The surface this binder covers is a mostly nonpolar patch on a putative YphP/YqiW family bacilliredoxin from Chitinophaga dinghuensis. It is formed by the first stretch of the target's chain, which runs from a loop into a helix, together with a neighbouring loop from further along the sequence. The binder is a helical minibinder of 84 residues. All the structures and binding changes described here come from a computer model's assessment of each interface, and none is measured.

Target sequence: MPYSPLLIKPFKDELTSIGVKELLTPEDVDKALDQPGTTLVVVNSVCGCAAGIARPAVRKLLDDESGHKPDRIVTVFAGQELEATARFRQHIADIPPSSPSFALFKDKELIYFIPKHRIESRDANAVASDLLSVFEEYA

Starting binder: HMSKEAIMNYLRGLIRAIRRDPGNARAIFLIGLVHVIQALRERGLTRAAEQLERRFAKLMPDDAKVTNRDRVRFLRRMIEIVAQ

The two are predicted to dock like this:
């Protein structure tokens, strides 16, 4: 059973308040990933490292003055948006499920992935730096 | 599935965690509430879960103004409600 939407709202608001678009249905996922250019997918979740590292890293990369950012940043909520999350994971079927996580697509192709263990062992600055380096490389 | 006593002890643990690490109190509080309310529903204590959700809804419009004292007070009230 998914969580109460009221209880999850603060975790979603941390991303939506800074312009990240929620993918709520499998159709939302397919549309987002069928776009040219770069799309960063944030797999959101209820856990300490999502709250302390993953979501803050998104804010840091968006606050960066370099100007290199993906064309789109979108999110699925693992454990809440079950169908959208499952559909997203079908697009990266070769990668074991991981939440929180980051997936960067360029022209519909997965080009970079950060699993939970590379989030929880680091800090928000380090995760943001990894993503910014990839954006610069593939921009 | 968690007993009522286990849920109350978990809530007491959240209070201790906030006191030990006040800089992370918001995350401790919000994550803890998600798990407690889910545990209450799994145990069939739906009325308690709904009551706590309504109390949480009154807190959330002013999230930026919520203090650690408010969070601890809320958790103490949750323990009382679960004990009934």
């Amino acid at each position: 059973m998914p969580y109460s939407p009221l209880l999850i709202k603060p975790f979603k608001d941390e991303l939506t308040s800074i312009g990240v678009k929620e993918l709520l249905t499998p159709e939302d996922v397919d549309k987002a990933l069928d776009q040219p250019g770069t799309t960063l997918v944030v797999v959101n979740s209820v856990c300490g490292c999502a709250a302390g590292i993953a979501r803050p890293a998104v804010r840091k990369l968006l606050d960066d003055e370099s100007g290199h950012k993906p064309d789109r940043i979108v999110t699925v909520f693992a454990g809440q948006e079950l169908e959208a999350t499952a559909r997203f994971r079908q697009h990266i079927a070769d990668i074991p499920p991981s939440s929180p996580s980051f997936a960067l697509f360029k022209d519909k192709e997965l080009i970079y992935f950060i699993p939970k263990h590379r989030i929880e062992s680091r800090d928000a600055n380090a995760v943001a730096s990894d993503l910014l380096s990839v954006f610069e490389e593939y921009a | 599935h968690m007993s009522k006593e286990a849920i109350m002890n978990y809530l007491r643990g959240l209070i201790r965690a906030i006191r030990r690490d006040p800089g992370n109190a918001r995350a401790i509080f919000l994550i803890g509430l998600v798990h407690v309310i889910q545990a209450l529903r799994e145990r069939g204590l739906t009325r308690a879960a709904e009551q706590l959700e309504r109390r949480f809804a009154k807190l959330m419009p002013d999230d930026a103004k919520v203090t650690n004292r408010d969070r601890v007070r809320f958790l103490r009230r949750m323990i009382e409600i679960v004990a009934q």

At the start, the binder's second helix lays Leu30, Ile31, Val34, Ile37 and Gln38 across the target's Tyr3, Leu7, Pro10, Phe11 and Val46, and its Arg26 forms a salt bridge with the target's Glu14. From the binder's third helix, Phe56 meets the target's Leu6 and Leu7, Met60 meets Pro10, and Glu53 hydrogen bonds to Ser4. Each round edits the parent sequence, meaning the best design so far, and is compared with it.

## Round 1: Positions 30 and 53

Changing the binder's Leu30 to Trp and Glu53 to Met is expected to reduce affinity sharply. In the parent sequence, Leu30 rests against the target's Pro10 and Phe11, while Glu53 hydrogen bonds to the target's Ser4. The model cannot place the variant reliably, so there are no new contacts to read. Tryptophan may be too bulky for the space leucine fills, and methionine gives up the polar contact, but the two effects cannot be separated. Neither edit is kept.

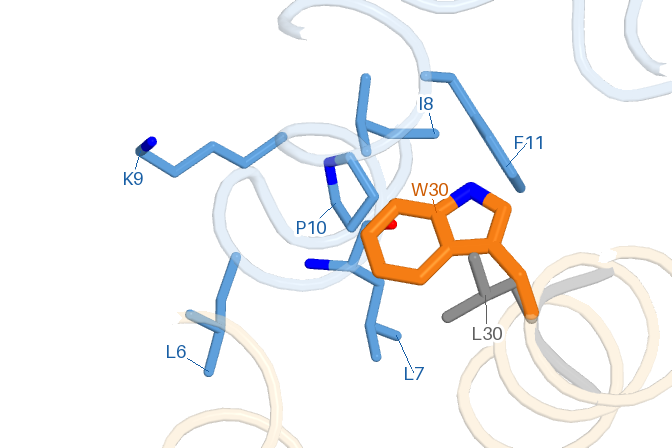
Leu30 to Trp, laid onto the parent's pose near the target's Pro10 and Phe11, with the old side chain in gray, the new one in orange and target residues in blue. In every panel, a dashed line is a polar contact in that particular model; the discussion ignores those that don't recur across predictions.

## Round 2: Positions 26 and 53

With Arg26 to Asp and Glu53 to Tyr in the binder, predicted affinity is much lower. Again no dependable pose emerges. Arg26, on the second helix, pairs with the target's Glu14, and aspartate would put a negative charge opposite another negative charge. That is a plausible cause, though tyrosine also brings a large ring to the spot beside the target's Ser4. The parent sequence stays.

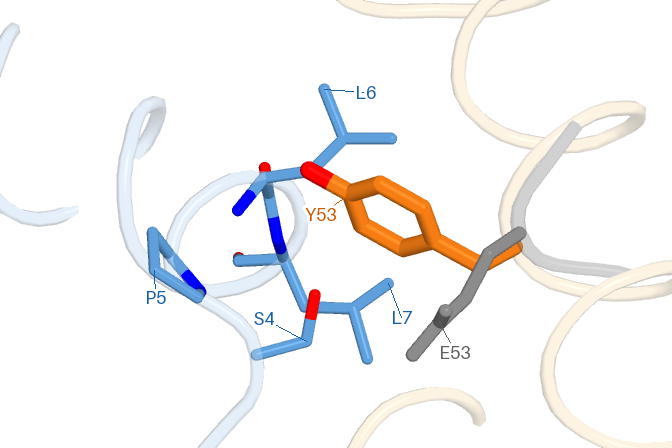
Glu53 to Tyr, laid onto the parent's pose beside the target's Ser4, Pro5, Leu6 and Leu7.

## Round 3: Positions 53 and 57

Two edits on the binder's third helix, Glu53 to Met and Ala57 to Leu, are expected to reduce affinity by a wide margin. Ala57 only grazes the target's Leu6, and a longer side chain could either fill that gap or crowd it. The variant's position on the target is too uncertain to tell, and it is dropped. Every variant so far replaces Glu53, but always alongside another edit, so none shows that the glutamate itself is needed.

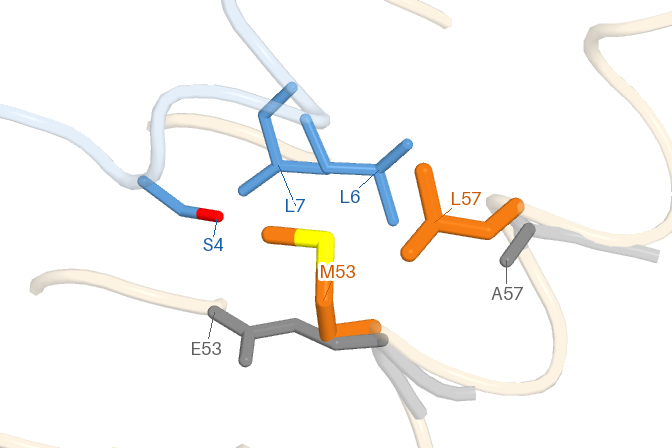
Glu53 to Met and Ala57 to Leu, laid onto the parent's pose near the target's Ser4, Leu6 and Leu7.

## Round 4: Position 49

The binder's Ala49 to Val is expected to enhance affinity. Neither alanine nor valine at this third-helix position makes steady contact with the target, and the differences appear elsewhere. The binder's Glu53 now leans on the target's Leu6, while its Gln38 draws back from the target's Tyr3. The larger, branched side chain may adjust how the binder's helices sit together, although the contacts do not establish this. Val49 joins the parent sequence.

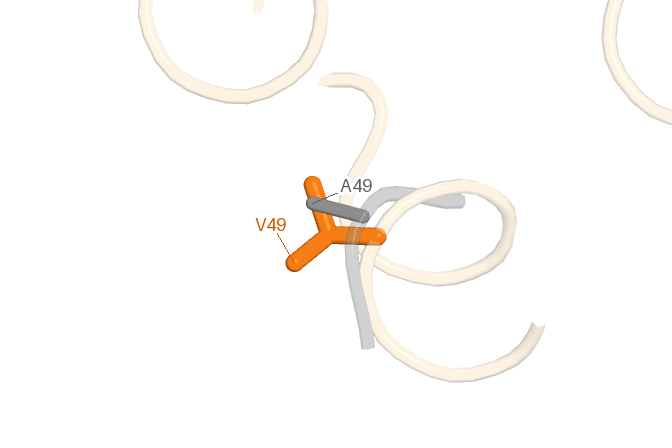
Ala49 to Val, with no target residue close enough to be drawn.

## Round 5: Positions 38 and 57

Predicted affinity falls steeply when the binder takes Gln38 to Val and Ala57 to Tyr. In the current parent sequence, Gln38 just brushes the target's Met1 and Tyr3, and Ala57 sits against the target's Leu6. The variant has no trustworthy placement. Both attempts to enlarge position 57 have now gone with large losses, which suggests little room beside Leu6, but each had a companion edit. Here that is valine, which is less suited to a helix than glutamine. Both edits are discarded.

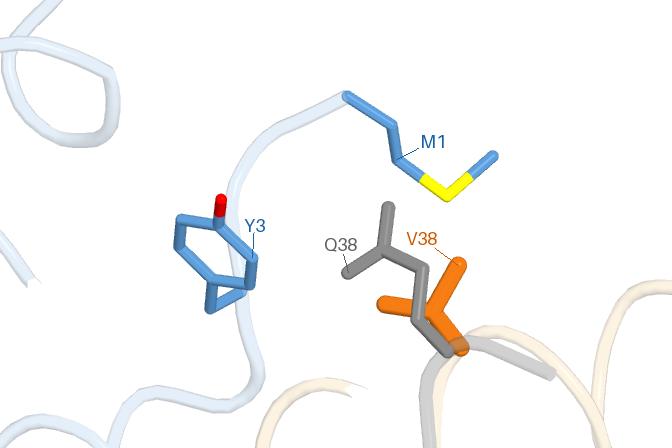
Gln38 to Val, with the target's Met1 and Tyr3.

## Round 6: Positions 9 and 37

Asn9 to Ala and Ile37 to His together give the binder a higher predicted affinity. Position 9, on the first helix, has no steady target contact before or after. On the second helix, Ile37 lies against the target's Leu7, and His37 keeps that contact while also reaching Ser4. The binder's Arg41 gains a hydrogen bond to the backbone of the target's Pro2, and Glu53 loses its bond to Ser4.

Histidine's flat, partly polar ring may suit the boundary between a leucine and a serine. Alanine also favors a helix more than asparagine does, so neither edit can take the credit alone. Evidently the Glu53 hydrogen bond can go without a net predicted loss. Both edits are carried forward.

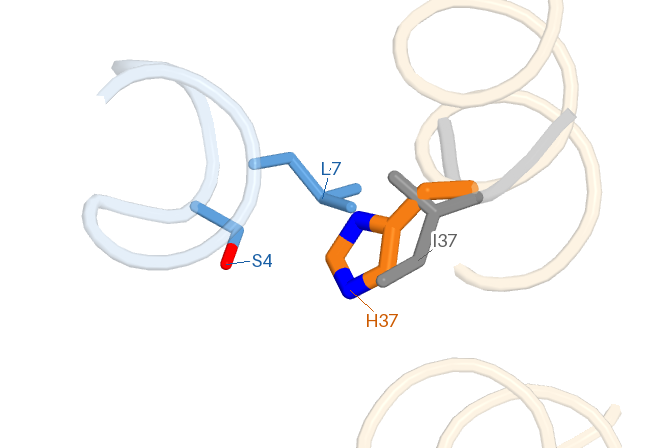
Ile37 to His, with the target's Ser4 and Leu7.

## Round 7: Positions 8 and 42

The binder's Met8 to Arg and Glu42 to Ala leave predicted affinity about the same. These positions lie on the first and second helices, and neither holds a contact with the target in either form. Together the edits make the binder more positive, apparently too far from the interface to matter. The parent sequence is retained.

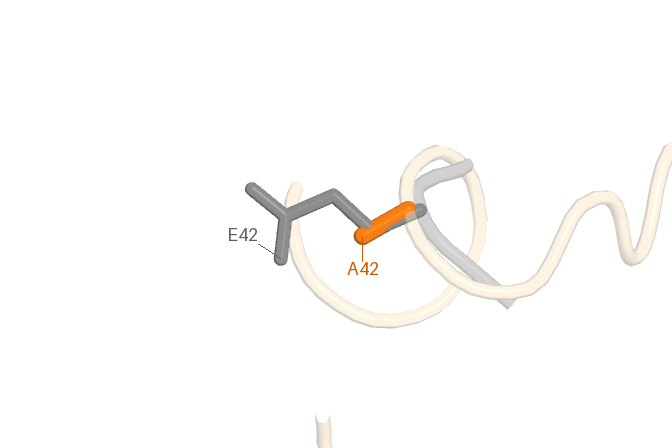
Glu42 to Ala, with no target residue near enough to appear.

## Round 8: Positions 26 and 41

Changing Arg26 to Leu and Arg41 to Phe on the binder's second helix is expected to reduce affinity greatly. Arg26 supplies the salt bridge to the target's Glu14 at one end of the site. At the other, Arg41 lies along the target's Met1 and hydrogen bonds to the Pro2 backbone. Neither replacement side chain can make such polar links, and the model finds no convincing arrangement for the complex. Losing these anchors is a likely explanation, though their separate shares are unknown. Both arginines stay.

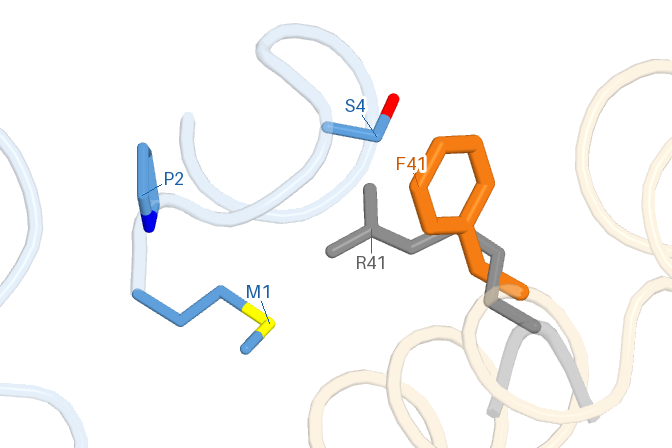
Arg41 to Phe, with the target's Met1, Pro2 and Ser4.

## Round 9: Position 24

Asn24 to Arg in the binder brings no appreciable change in predicted affinity. Asn24 sits in the loop before the second helix and has no lasting contact with the target. The longer arginine just reaches the target's Gly48, but a glancing touch from a flexible side chain probably adds little. The edit is not adopted.

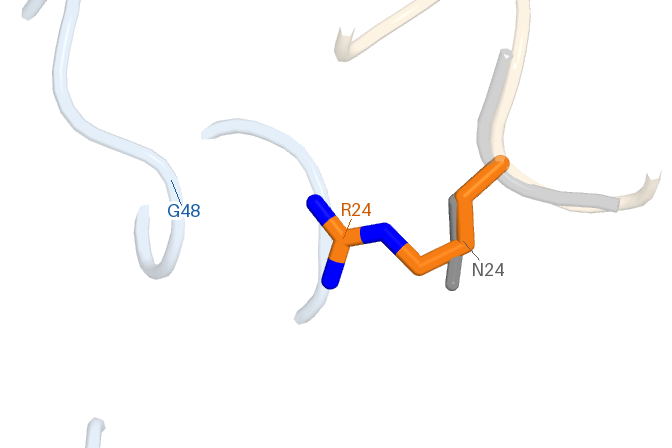
Asn24 to Arg, with the target's Gly48.

## Round 10: Position 56

Predicted affinity is lower with the binder's Phe56 to Leu. Phenylalanine on the third helix presses against the target's Leu6 and Leu7, and leucine still meets both. Since the partners are unchanged, the difference probably lies in how fully they are covered: leucine is nonpolar too, but offers less surface than the aromatic ring. Phe56 remains.

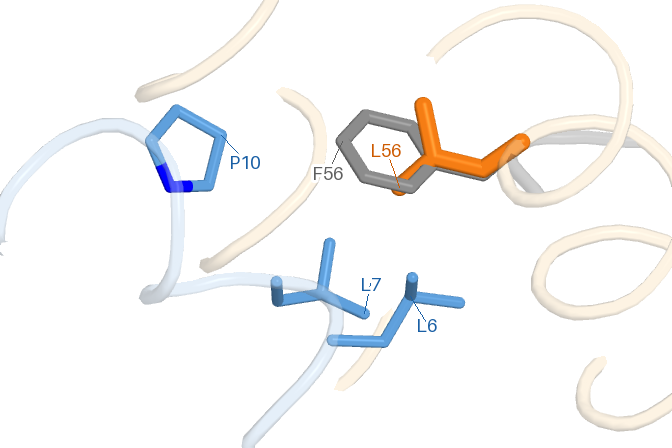
Phe56 to Leu, with the target's Leu6, Leu7 and Pro10.

## Round 11: Positions 31 and 52

The binder edits Ile31 to Arg and Leu52 to Arg are expected to reduce affinity severely. In the parent sequence, Ile31 nestles against the target's Phe11 and Val46, and Leu52, on the third helix, touches the target's Leu7. The variant cannot be positioned with any certainty. Each edit puts a long, charged side chain against nonpolar partners, where shedding water is costly, so either or both could be responsible. Neither is carried forward.

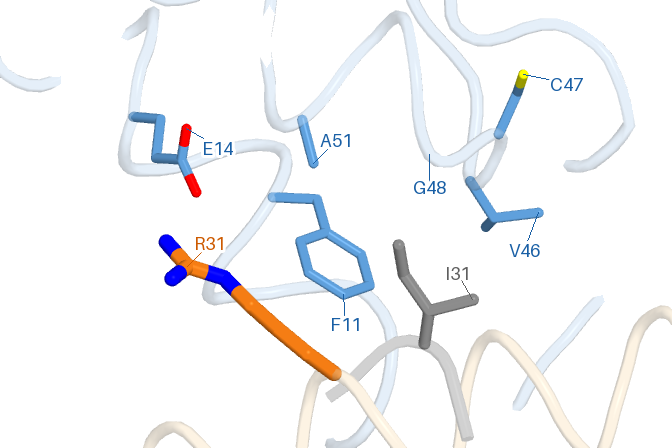
Ile31 to Arg, with target residues including Phe11, Glu14, Val46 and Cys47.

## Round 12: Positions 33 and 56

With Leu33 to Glu and Phe56 to Ile, the binder's predicted affinity is far lower. Leu33, on the second helix, makes only slight contact with the target's Leu7, while Phe56 covers Leu6 and Leu7. No reliable pose is available for the variant. Isoleucine, like the leucine in round 10, is smaller than phenylalanine, and glutamate may add the cost of a charge beside a nonpolar patch. The parent sequence stands.

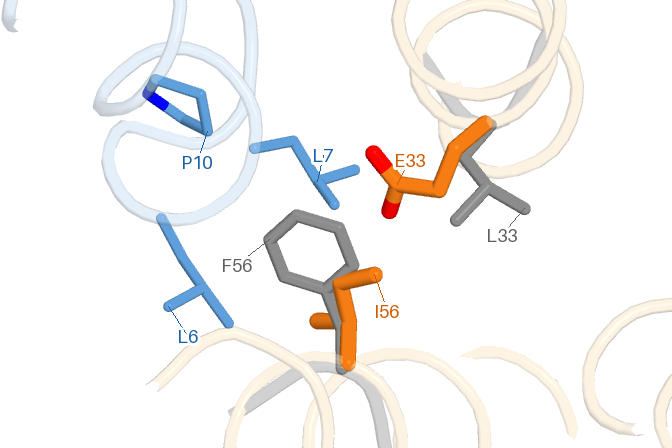
Phe56 to Ile and Leu33 to Glu, laid onto the parent's pose near the target's Leu6, Leu7 and Pro10.

## Round 13: Position 8

On its own, the binder's Met8 to Arg leaves predicted affinity essentially unchanged. Neither residue engages the target from this spot on the first helix. The result agrees with round 7 and makes it unlikely that the two edits there were hiding large, opposite effects. Met8 stays.

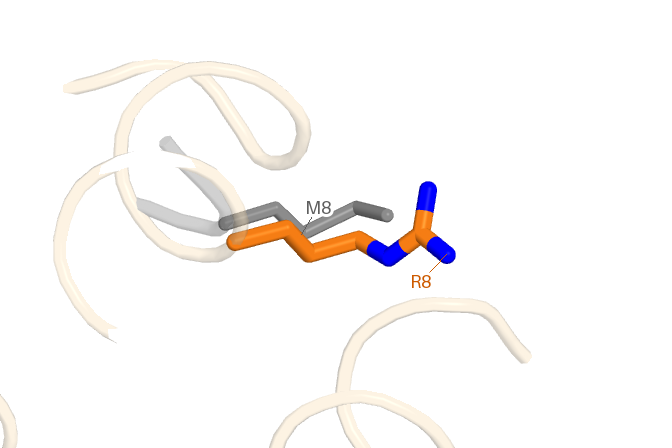
Met8 to Arg, with no target residue within drawing range.

## Round 14: Position 54

The binder's Arg54 to Ala is expected to have little effect on affinity. Although it shares the third helix with Phe56 and Ala57, position 54 makes no steady target contact as either residue. Neighbours along a helix point in different directions, which probably explains why this charge can go so easily. The edit is set aside.

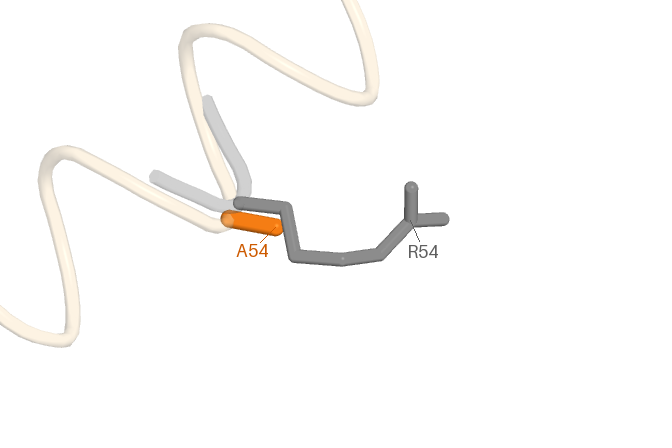
Arg54 to Ala, with no target residue close enough to show.

## Round 15: Position 69

Predicted affinity holds steady with Arg69 to Glu in the binder. This reverses a charge on the fourth helix, where neither side chain has a persistent contact with the target. Along with the other charge edits away from the interface, it suggests that the predictions depend more on where a charge sits than on the binder's net charge. The parent sequence is unchanged.

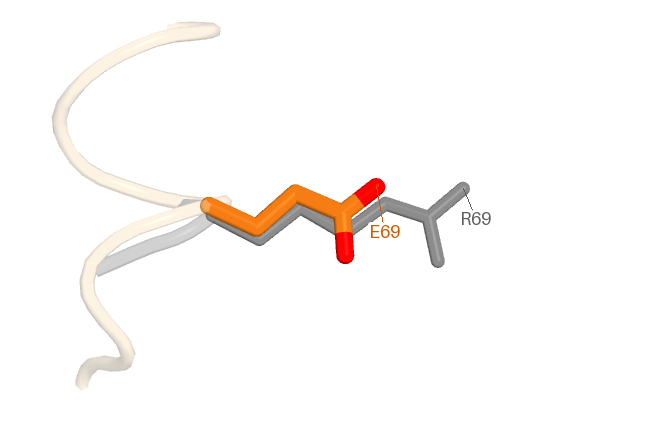
Arg69 to Glu, with no target residue nearby to draw.

## Round 16: Position 56

Changing the binder's Phe56 to Asn is expected to reduce affinity dramatically. Asparagine keeps the contact with the target's Leu7 but loses Leu6. The binder's Ala57 also comes away from Leu6, and a closer contact between its Leu33 and Leu7 does not make up the difference. The single edits at 56 now form a series, with phenylalanine ahead of leucine and the small, polar asparagine far behind. Both size and nonpolar character seem to matter, and Phe56 is kept.

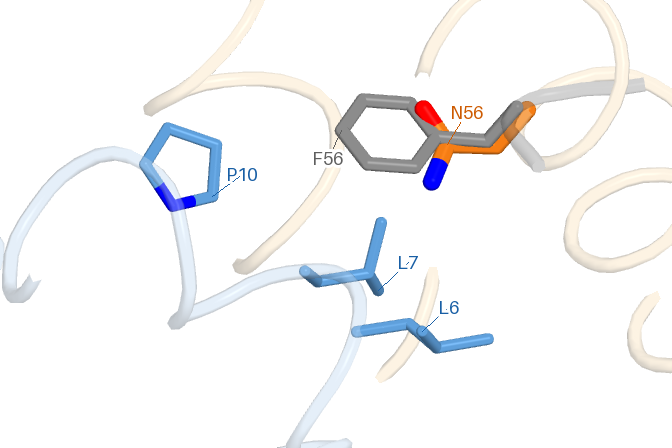
Phe56 to Asn, with the target's Leu6, Leu7 and Pro10.

## Round 17: Position 33

The binder's Leu33 to Ala yields about the same predicted affinity. Both side chains only skim the target's Leu7, so leucine's bulk seems to contribute little. This suggests that the loss in round 12 came from the added charge, the replacement of Phe56, or both, rather than from simply removing Leu33. The edit is not kept.

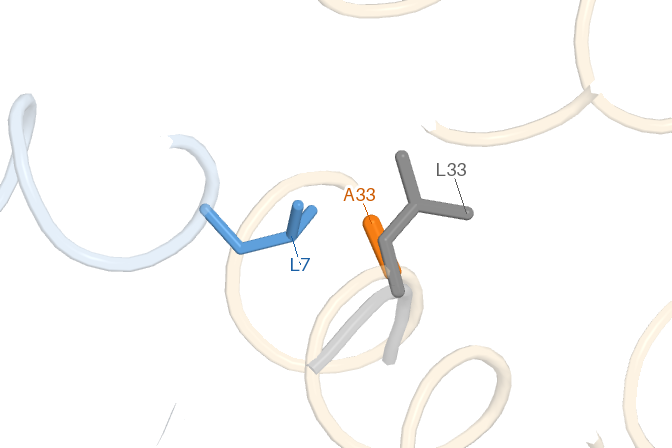
Leu33 to Ala, with the target's Leu7.

## The resulting design

The best design is the parent sequence from round 6, carrying Asn9 to Ala, Ile37 to His and Ala49 to Val. Its predicted affinity is much higher than the starting binder's, and its interface is modelled with confidence.

Final binder: HMSKEAIMAYLRGLIRAIRRDPGNARAIFLIGLVHVHQALRERGLTRAVEQLERRFAKLMPDDAKVTNRDRVRFLRRMIEIVAQ

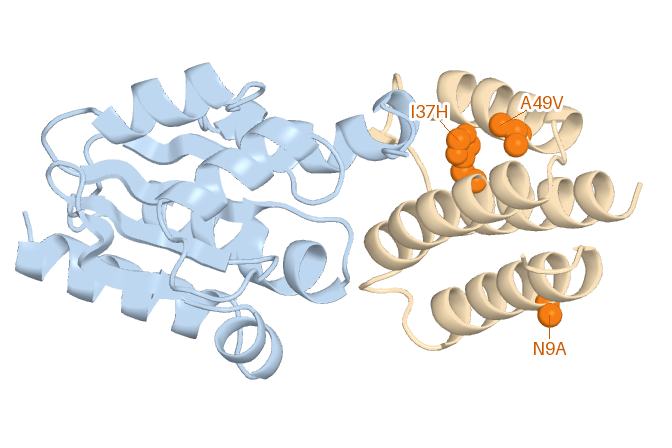
The whole final complex, with the target in pale blue, the binder in pale orange and the side chains that differ from the start as orange spheres.

## What this target wants

The predictions favor a nonpolar center on the binder's second and third helices. Leu30 covers the target's Pro10 and Phe11, Ile31 covers Phe11 and Val46, and Val34, though never edited, spans Tyr3, Leu7, Phe11 and Val46. Leu52 and Phe56 meet the target's Leu7, and Phe56 and Ala57 meet its Leu6. The clearest preference is for a large aromatic side chain at 56.

Around that center, the favored design has polar residues: Arg26 opposite the target's Glu14, Arg41 at the Pro2 backbone, and His37 against Ser4 and Leu7. Valine at 49 is favored despite having no steady target contact, while binder positions 8, 24, 42, 54 and 69 tolerate the substitutions tried, and 33 accepts alanine.

Above all, the predictions argue against a smaller or polar residue at 56. With less certainty, because the evidence comes from paired edits, they also discourage charges at 31, 33 and 52, extra bulk at 30 and 57, and giving up the arginines at either end of the site.